Reshaping a minibinder against a Legionella response regulatory protein

The starting design is a helical minibinder of 63 residues, modelled with its first two helices lying against a response regulatory domain-containing protein from Legionella. Every structure and outcome described here comes from computer prediction, and none from a laboratory measurement.

The target, possibly one domain of the full protein: MPIPFILLVEDNLIALTTIQSLAKQSQCRWLSADNAELAFSLATENQFDLIITDLGLPDFSGLELATRIRDWEVLNNKKPVPIIGLTVHAMNEEALSAGMNDLFMKPLTKADFQKLLADYVSK

The starting binder: PLESREEIEKIVRAVQKEMGVSKLFDPENFNYLVEFVLKNYGDDSRDELISYLREFFRDLKAQ

Folding the sequences together gives this model.
Amino acid sequence: MPIPFILLVEDNLIALTTIQSLAKQSQCRWLSADNAELAFSLATENQFDLIITDLGLPDFSGLELATRIRDWEVLNNKKPVPIIGLTVHAMNEEALSAGMNDLFMKPLTKADFQKLLADYVSK
Amino acid sequence: PLESREEIEKIVRAVQKEMGVSKLFDPENFNYLVEFVLKNYGDDSRDELISYLREFFRDLKAQ
Repeated sequence: MPIPFILLVEDNLIALTTIQSLAKQSQCRWLSADNAELAFSLATENQFDLIITDLGLPDFSGLELATRIRDWEVLNNKKPVPIIGLTVHAMNEEALSAGMNDLFMKPLTKADFQKLLADYVSK
Repeated sequence: PLESREEIEKIVRAVQKEMGVSKLFDPENFNYLVEFVLKNYGDDSRDELISYLREFFRDLKAQ
């Protein structure tokens, strides 16, 4: 199986560092973005296997980020990338409407990270 | 050494280089790290972990 390539979107450095640690422990490659604008640029410039994004970002929300990525994929005939939101609240209906595949509670655990890889990447 | 302590040290040193030690004392950041470690490792009780982190952060600040 190829090494998973993951986009990590989180503006809090401690939260980002913990997720990067999980990715390293799971033998993944990654790029990181600390705002939605950079995340969108990276998402359109690279072929990620999975995008994990916080919903609360400093410029625009992770929900809006997901919507923009989905719109870009349709416009450019790209296969949808799995997008997972990280939340402190239950907002499943809004996330699904924005085109996210799932939501996980923060902080993300090793078990959560392994489940995400199994469900969305290892196919 | 405990696996949680080794992982905490790696995370803290990475953050220290990017944003400085003072941001680690922000209650939001401190609580996030506590919850992450408790959920992933289970080596310490909450009280033991908080005690360790407070001493560790103070030692970093003294450098």

The binder's first helix runs along the target helix bearing Leu13, Ile14, Thr17, Thr18 and Ser21. Its second helix sets the aromatic rings of Tyr32 and Phe36 between that target helix and a target loop around Pro107.

The first candidate combines M19S, N29L and N40R. Binder Met19 rests on target Leu13, binder Asn29 hydrogen-bonds to target Asn12 and touches Ile14, and binder Asn40 meets target Thr109 while bonding to the backbone of Lys110. Predicted binding is greatly reduced, and the model cannot place the binder with confidence. Leucine cannot make asparagine's side-chain hydrogen bonds and serine offers little nonpolar surface, but any of the replacements could be responsible.

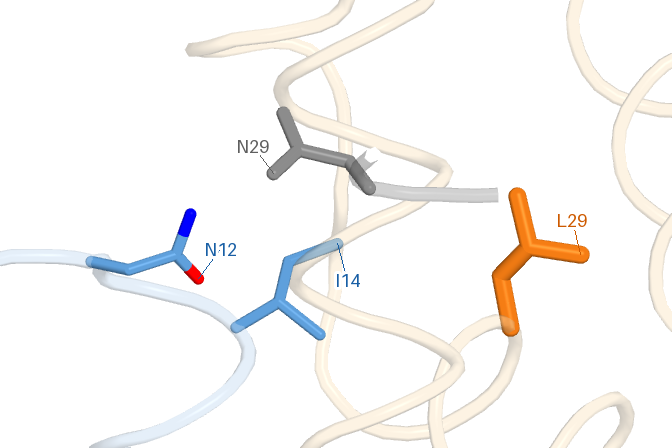
N29L is overlaid on the earlier pose near target Asn12 and Ile14, with the old side chain gray, the new one orange and target residues blue. Dashes in these pictures mark polar contacts in a single prediction; only those that persist from model to model count as bonds in the text.

Again from the starting design come I11V, K39N and N40Y. Binder Ile11 covers target Thr17 and Thr18, while binder Lys39 lies against target Pro107 and Thr109, next to the backbone bond made by binder Asn40. This is a far poorer predicted binder, with no reliable pose. Shorter side chains at 11 and 39 and a bulky ring at 40 arrive together, so their effects cannot be separated.

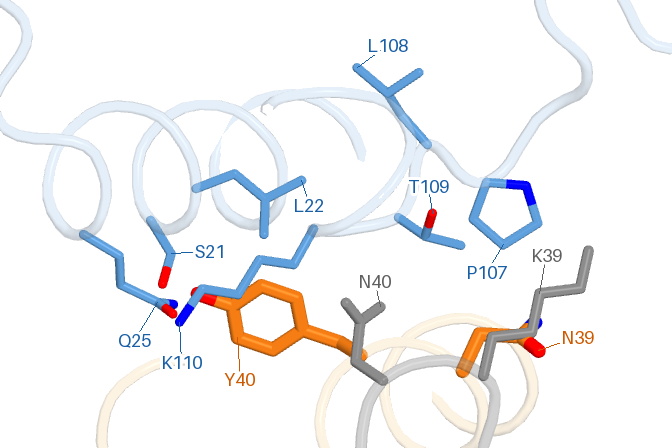
N40Y and K39N are laid onto the earlier pose near target Gln25, Pro107, Thr109 and Lys110.

Y32R alone replaces the binder ring that touches target Ala15, Lys106 and Pro107. The model finds this candidate much less likely to bind and gives it no settled position. Arginine probably suits the site poorly because it removes a flat face from beside the proline and brings positive charge near the lysine.

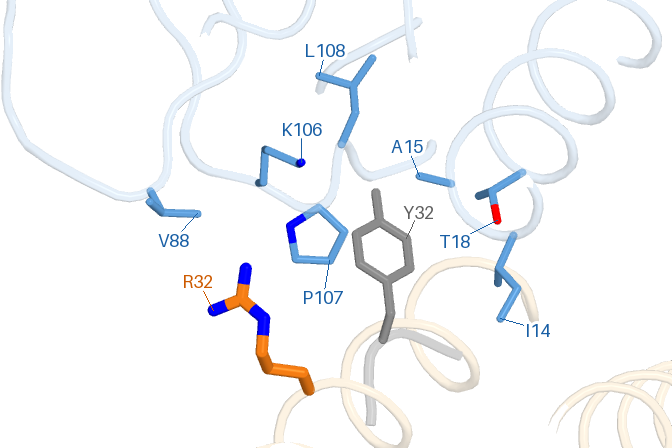
Y32R is shown among target Ala15, Thr18, Lys106 and Pro107.

The next candidate carries E7K, Y32F and K39D. Binder Glu7 hydrogen-bonds to target Ser21, and binder Tyr32 and Lys39 both touch target Pro107. Predicted binding falls sharply, leaving the placement uncertain. Phenylalanine keeps the ring, but with two charge reversals alongside it, we cannot tell whether the tyrosine hydroxyl matters.

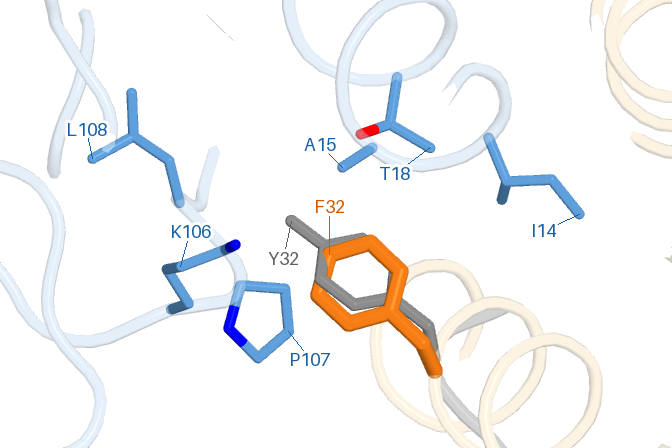
Y32F is superimposed on the earlier pose beside target Ala15, Lys106 and Pro107.

E7Q, M19F and F36V alter the binder's contacts with target Ser21 and Leu13, along with the ring that lies against target Thr18, Leu22 and Pro107. The result is a much poorer predicted binder that the model cannot dock convincingly. Valine may be too short to span the target's helix and loop, though the other replacements could contribute.

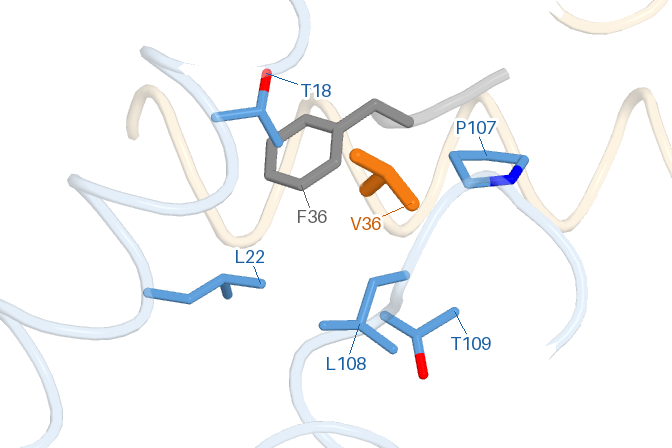
F36V faces target Thr18, Leu22 and Pro107.

I11A trims the binder side chain covering target Thr17 and Thr18. Predicted binding is reduced, and no dependable pose emerges. Alanine presumably supplies too little nonpolar bulk, either against the threonines or between the binder's own helices.

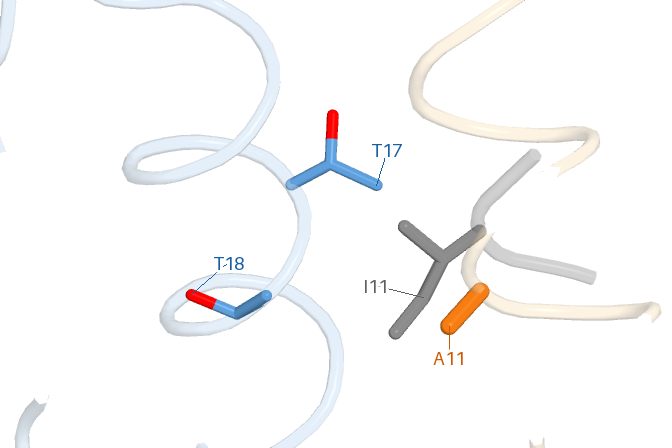
I11A is placed on the earlier pose next to target Thr17 and Thr18.

F36G removes the binder side chain that reaches target Thr18, Leu22 and Pro107. By the model, binding becomes far less likely, and the arrangement of the complex is unresolved. This single replacement shows that position 36 matters, probably because glycine leaves a cavity and also tends to loosen a helix.

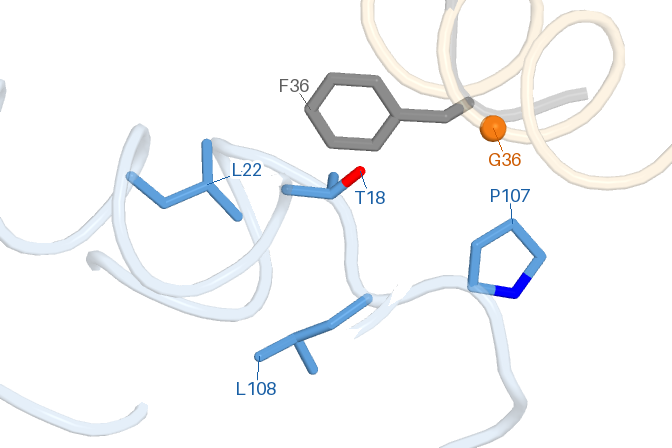
F36G is shown opposite target Thr18, Leu22 and Pro107.

Still working from the starting design, N29D puts a carboxylate in place of the amide that bonds to target Asn12 and touches Ile14. Predicted binding is greatly improved, and this becomes the best design so far. Binder Asp29 keeps the same partners, but the whole binder shifts. Binder Tyr41 now hydrogen-bonds to target Gln25, and binder Tyr52, on the third helix, touches and bonds to target Ser21. Meanwhile binder Glu7, Ile11 and Val15 let go of target Ser21, Thr18 and Ile14, respectively. The gain seems to come from this new seating, although the local contacts do not explain why aspartate brings it about.

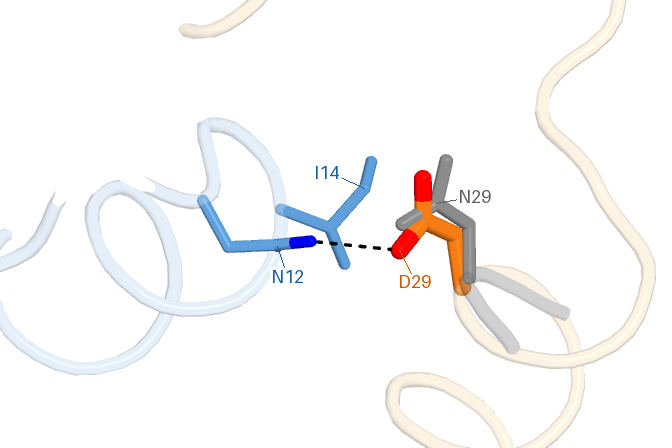
N29D sits beside target Asn12 and Ile14.

With Asp29 carried forward, D59Y replaces a third-helix aspartate that forms a salt bridge with target Lys24. The candidate is a far poorer predicted binder and has no trustworthy pose. Losing the charge pair is a likely cause, and the larger ring may also be hard to accommodate.

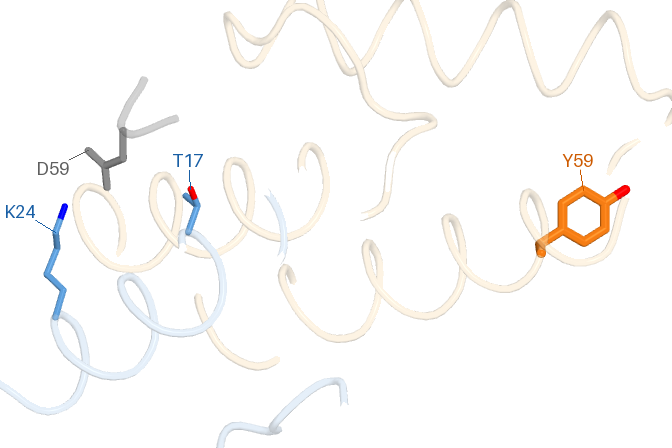
D59Y is overlaid on the earlier pose near target Thr17 and Lys24.

L24Y changes a binder loop leucine that has no consistent contact with the target. Predicted binding is essentially unchanged, so the replacement is not kept. The tyrosine reaches target Leu13 while binder Phe56 loses touch with target Ile14, and these changes may offset each other.

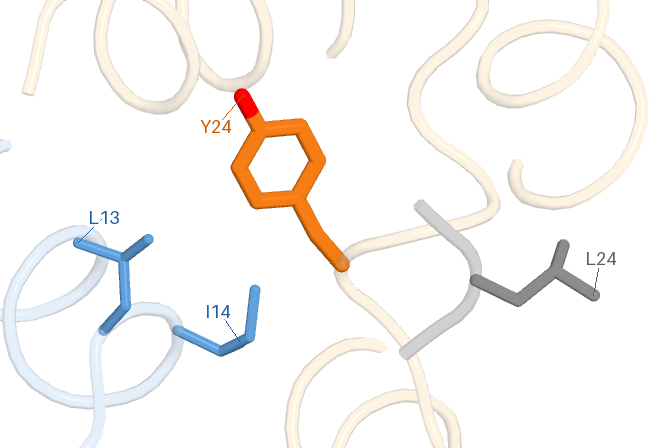
L24Y appears near target Leu13 and Ile14, with the old binder laid onto the new pose.

V15T, S22E and D44Y change one position in the binder's first helix and two in its loops, none now in steady contact with the target. The model rates this candidate more likely to bind, and all three replacements join Asp29 in the best design so far. The new side chains make no lasting target contact either. Elsewhere, binder Tyr32 gains contact with target Thr18, binder Tyr52 keeps its hydrogen bond to target Ser21 but no longer nestles against it, and binder Phe56 leaves target Ile14. An indirect adjustment of the fit is plausible, but no single replacement can take the credit.

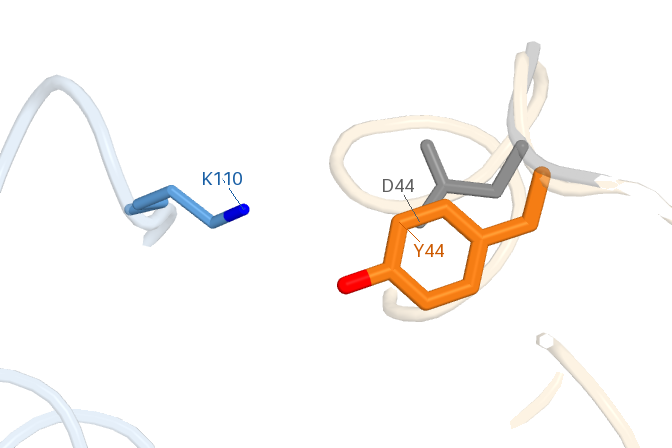
D44Y is shown with target Lys110.

On this new background, F56M exchanges the third-helix ring lying over target Thr17 and Thr18 for a flexible chain. Predicted binding is reduced. Methionine still touches both threonines, but binder Tyr32 loses target Thr18 and binder Gln63 loses target Leu13. The rigid ring may help hold the surrounding interface in position.

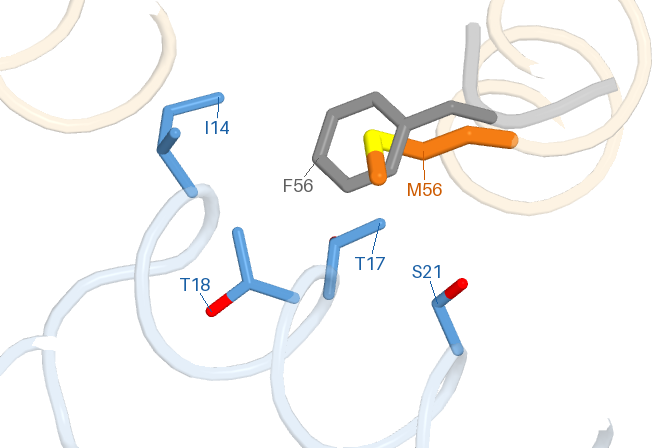
F56M lies near target Ile14, Thr17, Thr18 and Ser21.

K10E reverses the charge of a first-helix lysine with no regular partner on the target. The candidate is about as likely to bind, by the model, and is set aside. Glutamate finds no partner either, which probably explains the indifference.

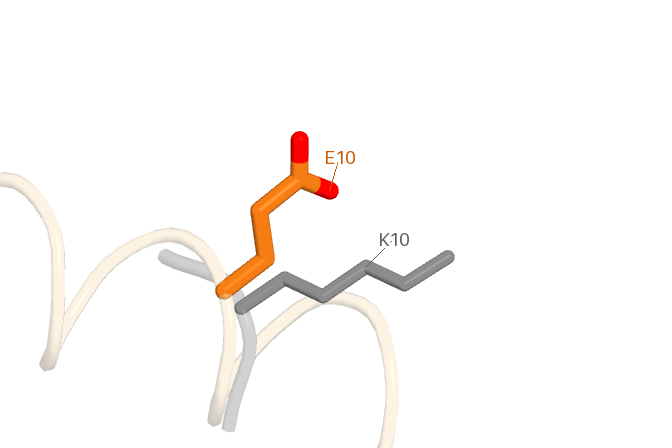
K10E is shown with no target residue close enough to draw.

Another candidate joins K10E with K39L and Q63N. Binder Lys10 is away from the interface, binder Lys39 now touches target Thr109, and binder Gln63 meets target Leu13 while hydrogen-bonding to Thr17 and Gln20. Predicted binding stays about level, and none of these is kept. Leucine adds contact with target Pro107, the glutamate remains unpaired, and asparagine preserves the glutamine's contacts, suggesting that either amide can serve at the binder's tip.

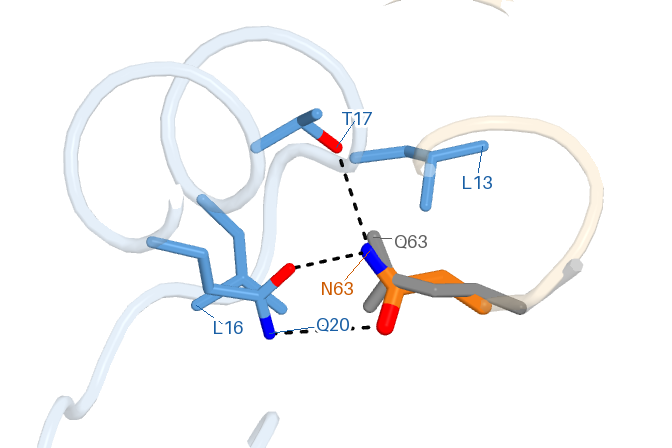
Q63N is shown among target Leu13, Leu16, Thr17 and Gln20.

K39L by itself replaces the lysine resting on target Thr109. It gives neither a better nor a poorer predicted binder, so lysine stays. Leucine touches target Pro107 as well as Thr109, but an added contact need not be a gain. The nonpolar stem of lysine may already do what this position requires.

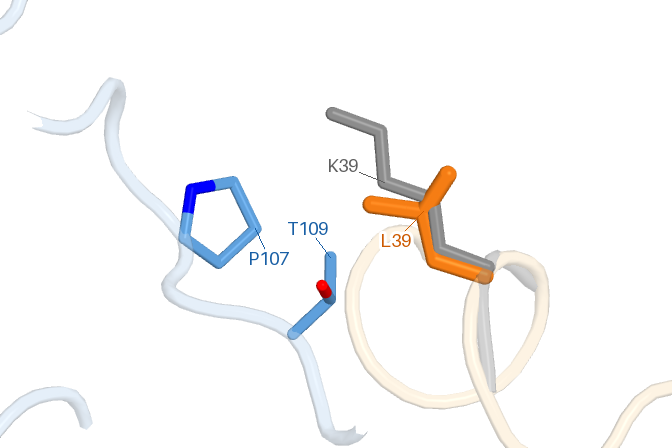
K39L lies alongside target Pro107 and Thr109.

N40Y, now alone, replaces the asparagine that touches target Thr109 and Lys110 and bonds to the latter's backbone. The model judges binding less likely. Tyrosine contacts target Leu22 and Lys110 and hydrogen-bonds to Gln25, while binder Tyr52 settles against target Ser21. However, the backbone bond disappears, as does the contact of binder Tyr41 with target Lys110. The new interactions apparently do not make up for the small amide's hold on the backbone.

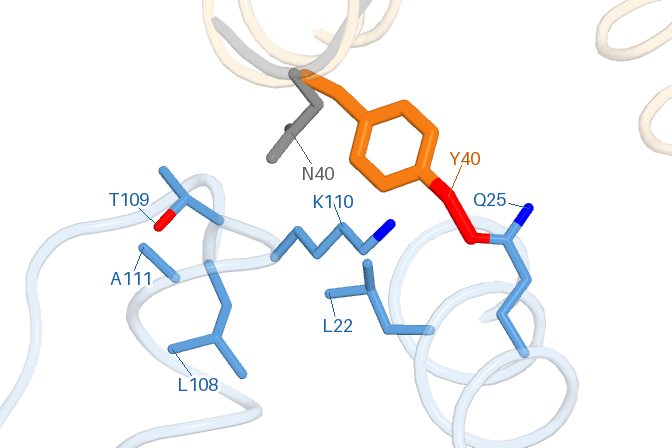
N40Y is surrounded by target Leu22, Gln25, Thr109 and Lys110.

F36Q substitutes a polar amide for the ring against target Thr18, Leu22 and Pro107. Predicted binding drops steeply. Glutamine retains only target Thr18, and binder Tyr41 parts from target Lys110. Together with the glycine result, and consistent with the valine-containing candidate, this suggests that the site needs a large hydrophobic side chain.

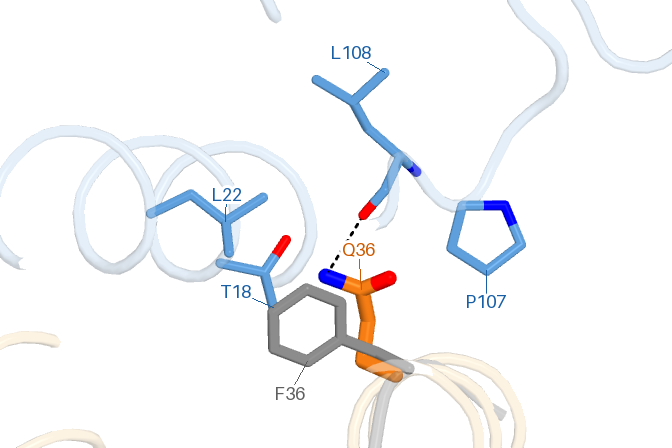
F36Q is shown facing target Thr18, Leu22 and Pro107.

D29N restores the original amide where binder Asp29 bonds to target Asn12 and touches Ile14. Predicted binding is about the same, and aspartate is retained. Asparagine makes the same contacts. Given the large earlier effect of N29D, the value of the charge evidently depends on the rest of the binder, and the replacements adopted since may support the shifted pose without it.

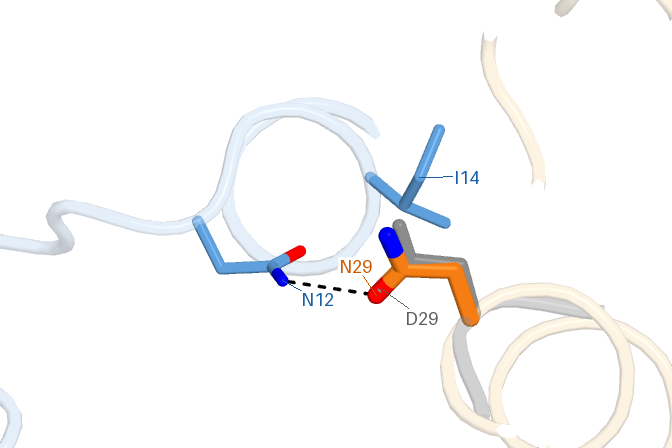
D29N sits next to target Asn12 and Ile14.

T15V, K23E and D29N pair that same reversal, beside target Asn12 and Ile14, with changes at binder Thr15 and Lys23, which have no stable target contacts. The model sees little difference, and the best design so far stands. Binder Asn29 keeps its partners, while binder Val15 and Glu23 gain none. Threonine at 15 thus appears dispensable too, which points tentatively to S22E, D44Y or both as the source of the earlier gain.

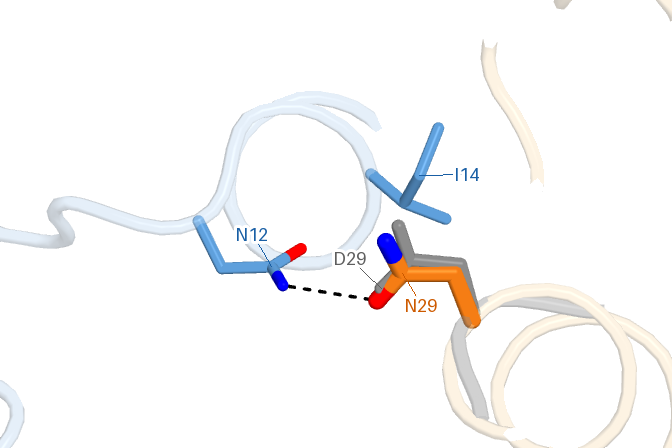
D29N in this combination is shown with target Asn12 and Ile14.

The best design overall carries V15T, S22E, N29D and D44Y. It is a far better predicted binder than the start, with a confidently modelled interface built mainly from its second and third helices.

Its sequence is: PLESREEIEKIVRATQKEMGVEKLFDPEDFNYLVEFVLKNYGDYSRDELISYLREFFRDLKAQ

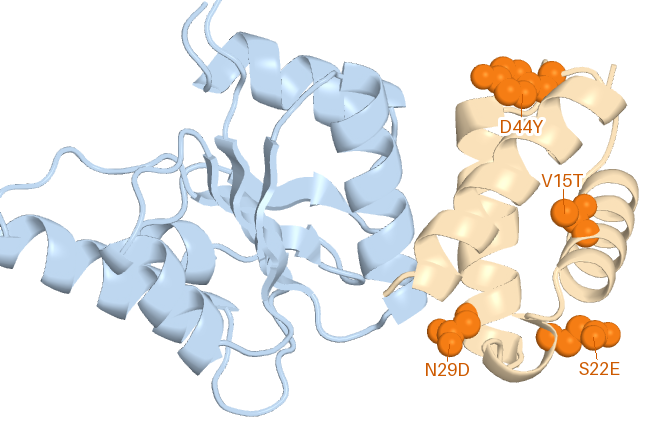
The whole final complex shows the target in pale blue and the binder in pale orange, with side chains that differ from the start as orange spheres.

Against this target, the predictions favor an aromatic center with polar contacts around it. Binder Phe36 spans target Thr18, Leu22 and Pro107, binder Tyr32 also bridges the target's helix and loop, and binder Phe56 covers target Thr17 and Thr18. Around them, the model prefers a small amide at binder position 40 for the backbone of target Lys110, and an acid at 59 for target Lys24, which also pairs with binder Glu55. Position 29 suits a short hydrogen-bonding partner for target Asn12: aspartate does well in both backgrounds tried, while asparagine matches it only in the later one. Binder Tyr41 and Tyr52 bond to target Gln25 and Ser21, and binder Phe25 and Leu60 cover target Ile14, though none of these is tested by replacement.

Binder positions 10, 23, 24, 39 and 63 tolerate the changes tried after the pose shifts, and replacements away from the interface can still improve predicted binding. What the predictions disfavor is a tiny or polar residue at 36, arginine at 32, a flexible chain in place of the ring at 56, and a bulky ring in place of the backbone bond at 40 or the salt bridge at 59.